The target is the bacterial flagellar assembly factor FliW.

Target sequence: MSEVEAVTIQTERFGEIRAPKNEVLHFAEGLVGFAEHKNFVLVQEAAYSPFLWLQSADDPHLSFVVVDPLEFMPEYRVEIKPSEIASLDLEGLDKAKVLVIVVVRENPEEITANLQGPLVLNLEKCLGKQVVLLSDRYHTRHRILDEIEDDATGPRAESEG

Starting binder: QSLSSLLGGSELRKELLYRRFYSSLSALIEFARKLAKKSGMSFEEVAKYLSNDNDEDFNKKKYKKNSDDDDDDYIIINKRSSSSQ

All structures and binding outcomes here are computed predictions, and none has been measured.

## Mutant 1

Does the starting binder, our first reference, get stronger with S to F at position 24, L to N at 28, F to M at 31 and I to M at 77? No, it is predicted to be weaker. In the binder's second helix, positions 28 and 31 both lose the target's Y48 and W53. Leaving those aromatic rings uncovered probably outweighs the extra hydrophobic contact from the binder's loop residue M77.

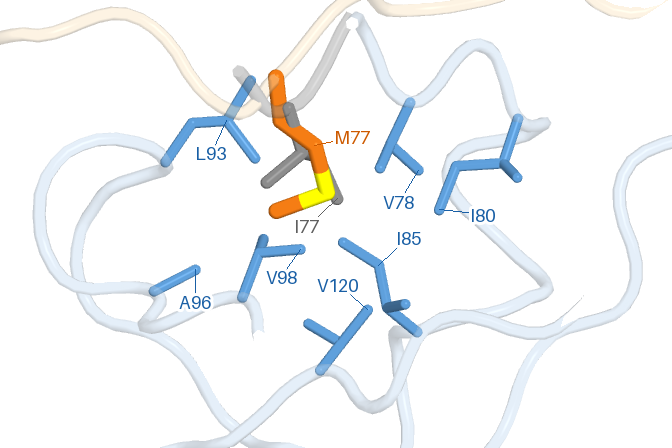
I to M at 77 near target V78, I80 and I85, with the old side chain gray, the new one orange and target residues blue. Here and below, any dashes link polar atoms that lie close in one sampled model; the text follows the consensus of the predictions, so the two can differ.

## Mutant 2

With Y to R at position 18 and K to E at 65, would binding stay the same? Yes, roughly, in the prediction. The binder's R18 trades the target's I148 and E149 for a salt bridge with E109. In the fourth helix, E65 puts a like charge beside target E84, replacing a salt bridge. The effects may cancel.

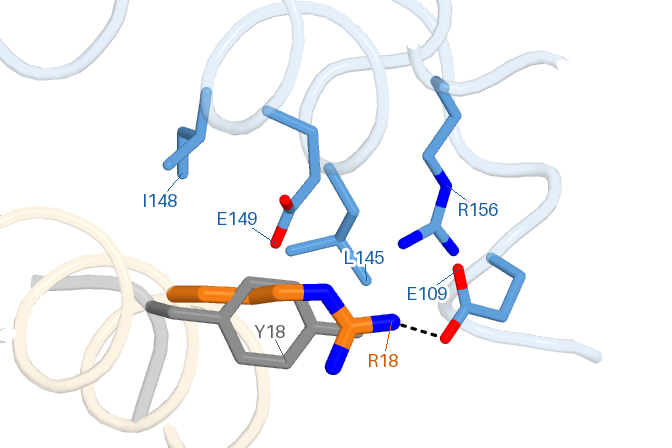
Y to R at 18 near target E109, L145 and I148.

## Mutant 3

Is binding tighter or looser with K to R at position 14, F to L at 31, I to V at 76 and N to E at 78? Neither, as modelled. The binder's R14 gives up a salt bridge with target D151 to rest against I148 and E149. Its L31 still covers target Y48 and W53, and the loop edits change little.

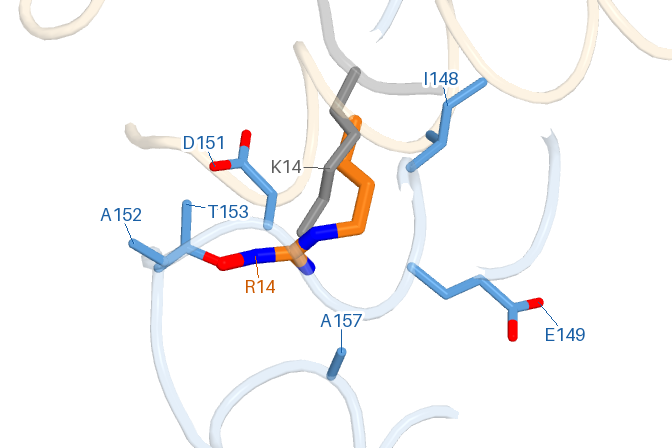
K to R at 14 near target I148, E149 and D151.

## Mutant 4

Should we worry about S to E at position 24, R to Y at 33, K to M at 62 and N to W at 78? Yes, binding is predicted to worsen. Binder positions 33 and 62 lose salt bridges with target E106 and D136, and 24 loses its hydrogen bond to the backbone of target S49. The replacements seem not to repay those polar losses.

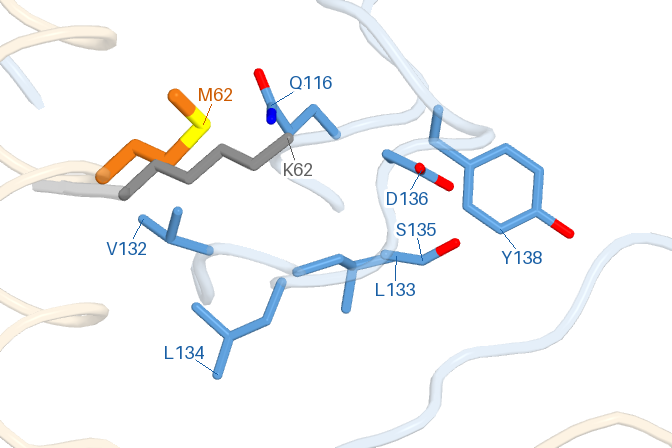
K to M at 62 near target Q116, V132 and D136.

## Mutant 5

Do R to L at position 20, L to F at 25, N to S at 54 and D to W at 55 make a stronger binder? No, a weaker one is predicted. The binder's F25 reaches more hydrophobic surface, but L20 cannot hydrogen bond to target S49. Its W55 only grazes target T140 and R141, where aspartate made a hydrogen bond and a salt bridge.

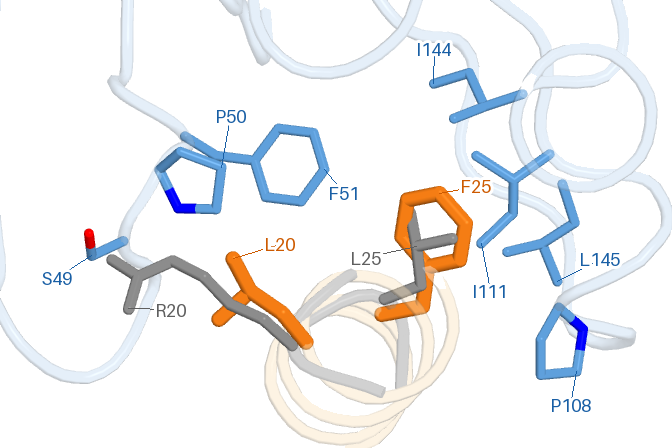
L to F at 25 and R to L at 20 near target S49, F51 and I111.

## Mutant 6

Would binding hold steady with R to A at position 20, S to T at 24, L to D at 25 and I to M at 75? No, it is expected to drop. The binder's D25 brings a charge into a greasy patch and loses target F51 and L145, a likely cost. Nearby, binder F21 slips off target P50, E71 and F72.

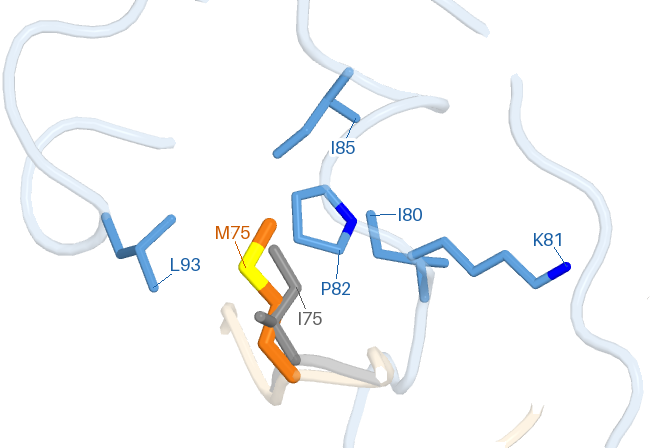
I to M at 75 near target I80, P82 and L93.

## Mutant 7

Do F to L at position 31, L to M at 50, N to F at 52 and N to E at 78 tighten or loosen binding? Neither, by prediction. The binder's F52 swaps hydrogen bonds to target V32 and Q130 for aromatic contact with F34 and F64, while M50 loses a backbone bond to target V65. A new salt bridge from binder E78 to target R77 may help compensate.

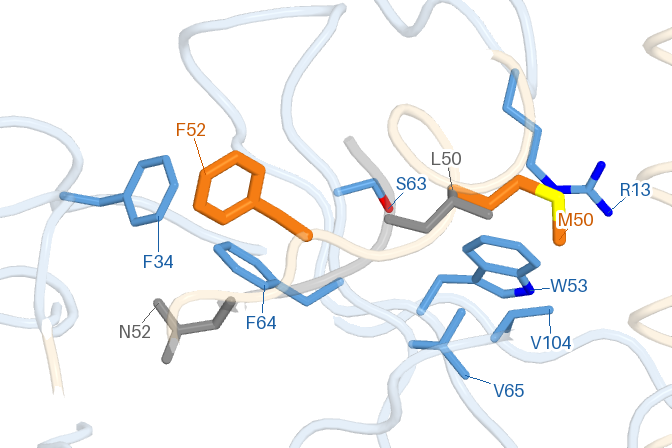
N to F at 52 and L to M at 50 near target F34, W53 and F64.

## Mutant 8

Could K to R at position 14 and N to Q at 52 wreck binding? No, they are predicted to enhance it, and this mutant becomes the reference. The binder's Q52 keeps the hydrogen bonds to target V32 and Q130, while its loop neighbors S51 and N54 gain bonds to the backbone of target V104 and V32. The longer amide may seat the loop better, though R14, again against target I148 and E149, could contribute.

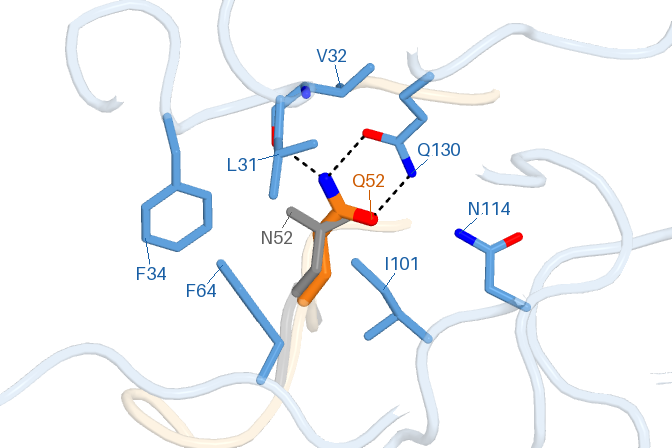
N to Q at 52 near target V32, F64 and Q130.

## Mutant 9

Is the mutant with L to F at position 17 and D to L at 73 stronger? No, it is predicted to be far weaker. Both new side chains touch more of the target, but the binder's F17 moves onto target F72 while binder F21 loses F72 and F51. The added ring may crowd out a well-placed neighbor.

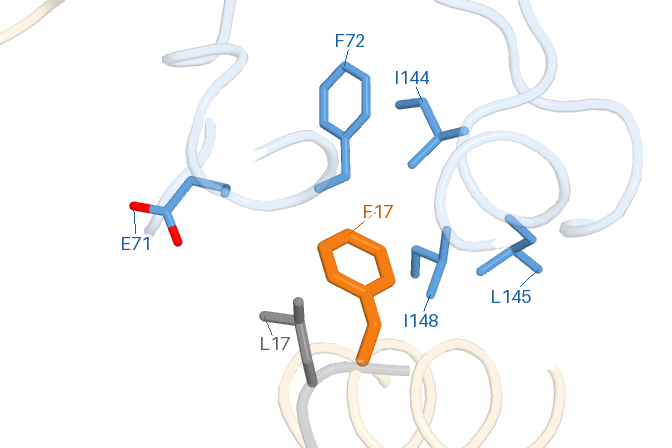
L to F at 17 near target F72, I144 and I148.

## Mutant 10

Would binding be unchanged by F to Y at position 43, A to L at 47, D to N at 57 and Y to S at 74? No, modelled binding falls. In the binder's third helix, Y43 loses target V104 and R105, and the small loop residue S74 no longer reaches target I80 and K81. Binder K62 also loses its salt bridge with target D136.

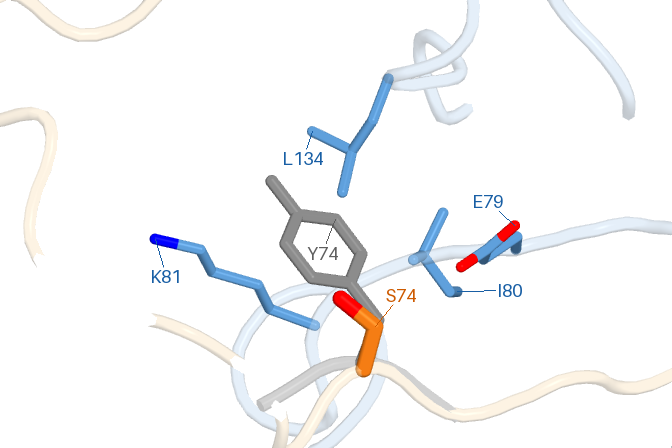
Y to S at 74 near target E79, I80 and K81.

## Mutant 11

Tighter or looser with F to L at position 43 and Y to F at 49? Much looser, the prediction says. The binder's L43 loses target V104 and R105, and F49 loses contact with target H61 and a backbone bond to S63. Removing a hydroxyl doesn't directly explain a lost backbone bond, so the third helix may have shifted.

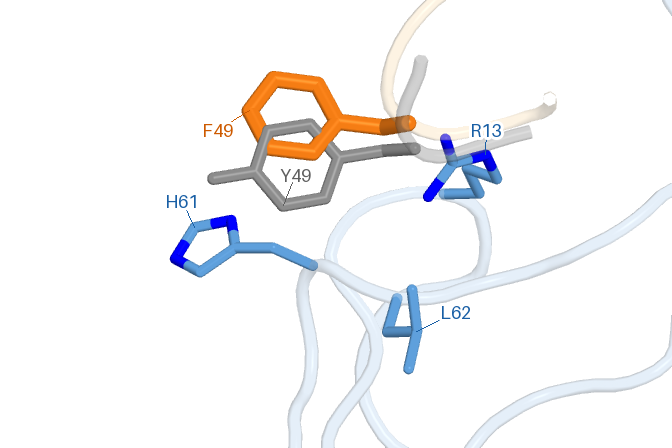
Y to F at 49 near target R13, H61 and L62.

## Mutant 12

Is there reason to fear L to R at position 28, K to Q at 61, I to F at 75 and K to Y at 79? Yes, predicted binding is far worse. The complex is too uncertain to read new contacts from. One suspect is the binder's R28, a charge where leucine sat among target Y48, F51, W53 and V65.

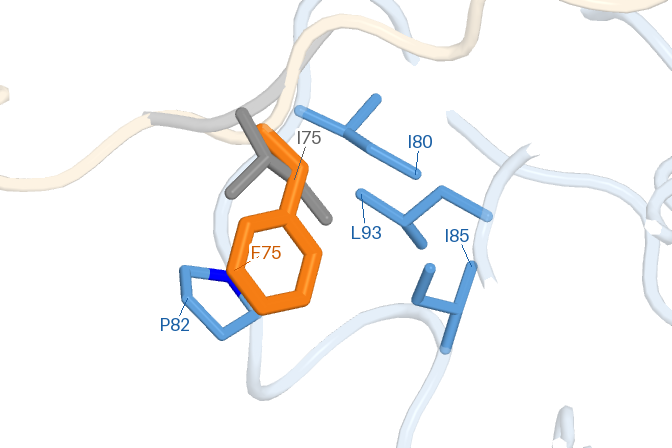
I to F at 75 near target I80, P82 and L93.

## Mutant 13

Do R to I at position 20 and D to W at 53 strengthen binding? No, they are predicted to weaken it. The binder's R20, which in this reference pairs with target E71, gives way to a side chain with no lasting contact. Its W53 rests on target V103 but forfeits salt bridges to R105 and R141. Both sites seem to prefer charge.

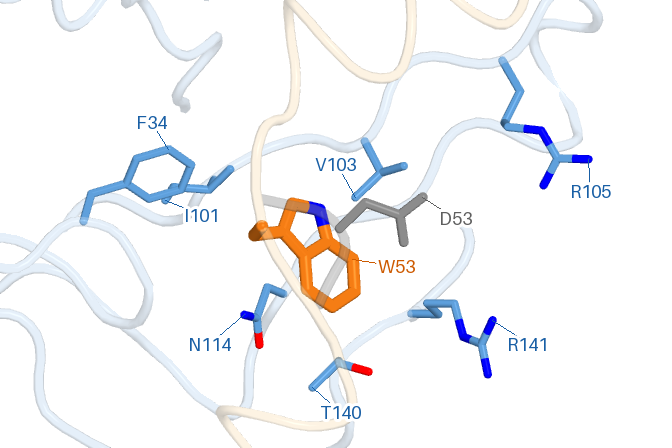
D to W at 53 near target V103, R105 and R141.

## Mutant 14

If S to H at position 51 and I to T at 75 were the only edits, would binding stay put? No, it is computed to decrease. The binder's H51 loses the hydrogen bond to target V104's backbone. Its T75 keeps the backbone pairing with target I80 but loses the side-chain contact, perhaps being too small and polar.

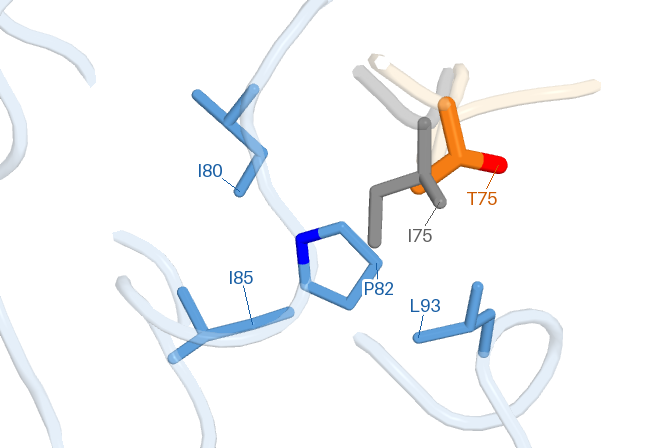
I to T at 75 near target I80, P82 and L93.

## Mutant 15

Which way do R to L at position 14 and D to W at 73 move binding? Toward looser, as predicted. The binder's L14 leaves target I148 and E149 for D151 and A152, bringing no positive charge to this acidic stretch. Its W73 touches target P82, while binder K65 loses target V132 and L134.

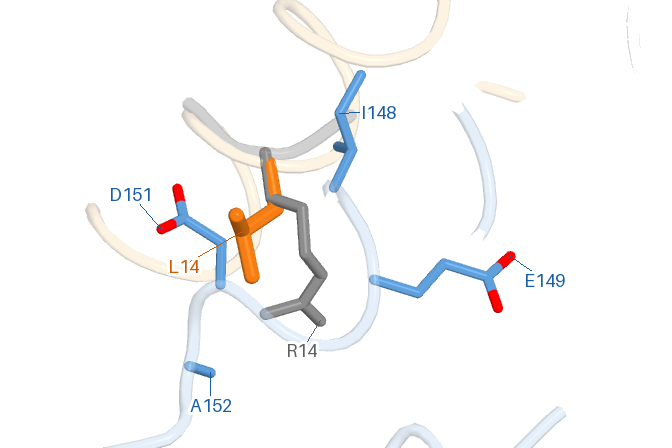
R to L at 14 near target I148, E149 and D151.

## Mutant 16

Might L to I at position 28, R to K at 33, M to R at 41 and N to R at 59 spoil binding? No, predicted binding improves, and this mutant is the new reference. The binder's I28 keeps leucine's partners and adds target V104. Its K33 preserves the salt bridge with target E106, loop residue R41 makes a new one with target E12, and R59 stays unengaged. No single edit can claim the gain.

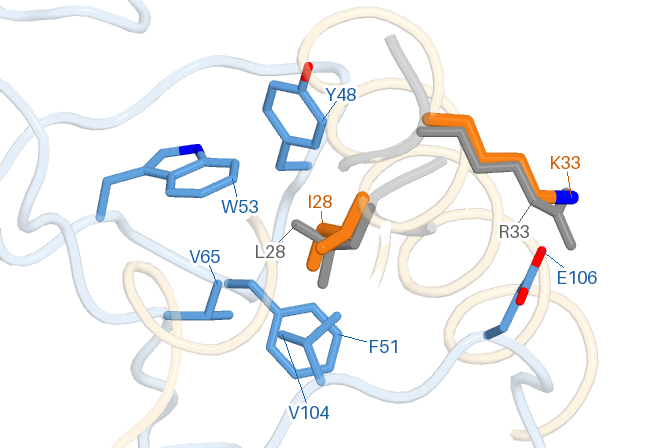
L to I at 28 and R to K at 33 near target W53, V104 and E106.

## Mutant 17

Is the binder stronger with L to M at position 25, L to N at 35, E to G at 44 and K to I at 65? No, it comes out weaker in the prediction. The binder's M25 reaches further, but I65 loses the salt bridge with target E84, and L50 loses its backbone bond to target V65. Glycine at 44 removes a repulsion with target E106 but may loosen the binder's third helix.

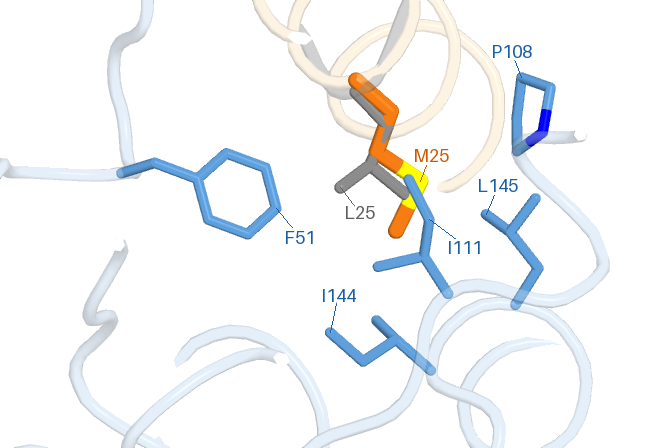
L to M at 25 near target F51, I111 and L145.

## Mutant 18

Would binding remain the same with I to A at position 28 and D to N at 55? No, it is predicted to decline. The binder's A28 is too short to reach target F51, V65 and V104. Its N55 keeps the hydrogen bond to target T140 but, being neutral, loses the salt bridge with R141.

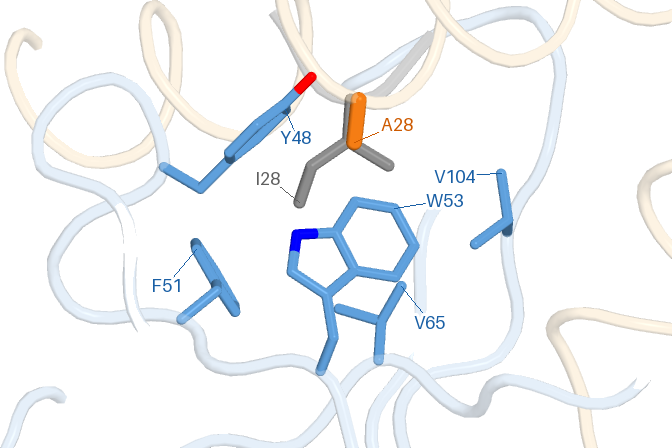
I to A at 28 near target F51, V65 and V104.

## What FliW wants

The best design is mutant 16, which carries R14, I28, K33, R41, Q52 and R59 and is predicted to bind better than the start.

Final binder: QSLSSLLGGSELRRELLYRRFYSSLSAIIEFAKKLAKKSGRSFEEVAKYLSQDNDEDFRKKKYKKNSDDDDDDYIIINKRSSSSQ

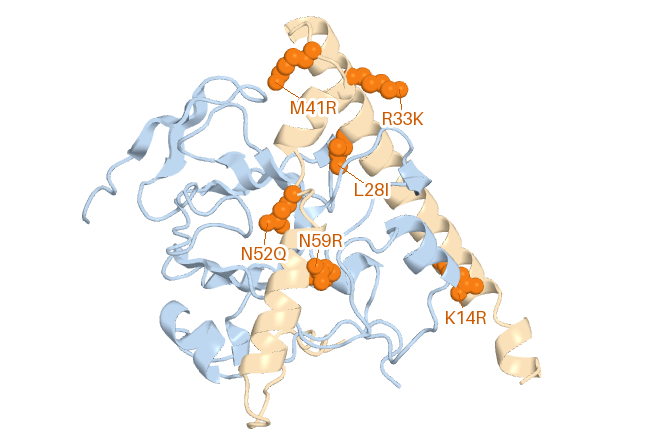
The final complex, with the target pale blue, the binder pale orange and side chains that differ from the start as orange spheres.

Edits always came in groups, so each preference is an inference. The predictions favor a hydrophobic face on the binder's second helix, with L17, F21, L25, isoleucine or leucine at 28, and phenylalanine or leucine at 31. This face covers the target's Y48, F51, W53, F72 and I148. Elsewhere they favor keeping the binder's F43, Y49, Y74 and I75, with S51 and Q52 hydrogen bonding to the target's backbone.

Around that core, the predictions favor matched charges: positive at binder positions 14, 20, 33, 41 and 62, and aspartate at 53 and 55, facing the target's R141. They disfavor polar or tiny side chains in the core, extra bulk at 17, and trading salt bridges for greasy contact. Touching more of FliW often fails to improve predicted binding.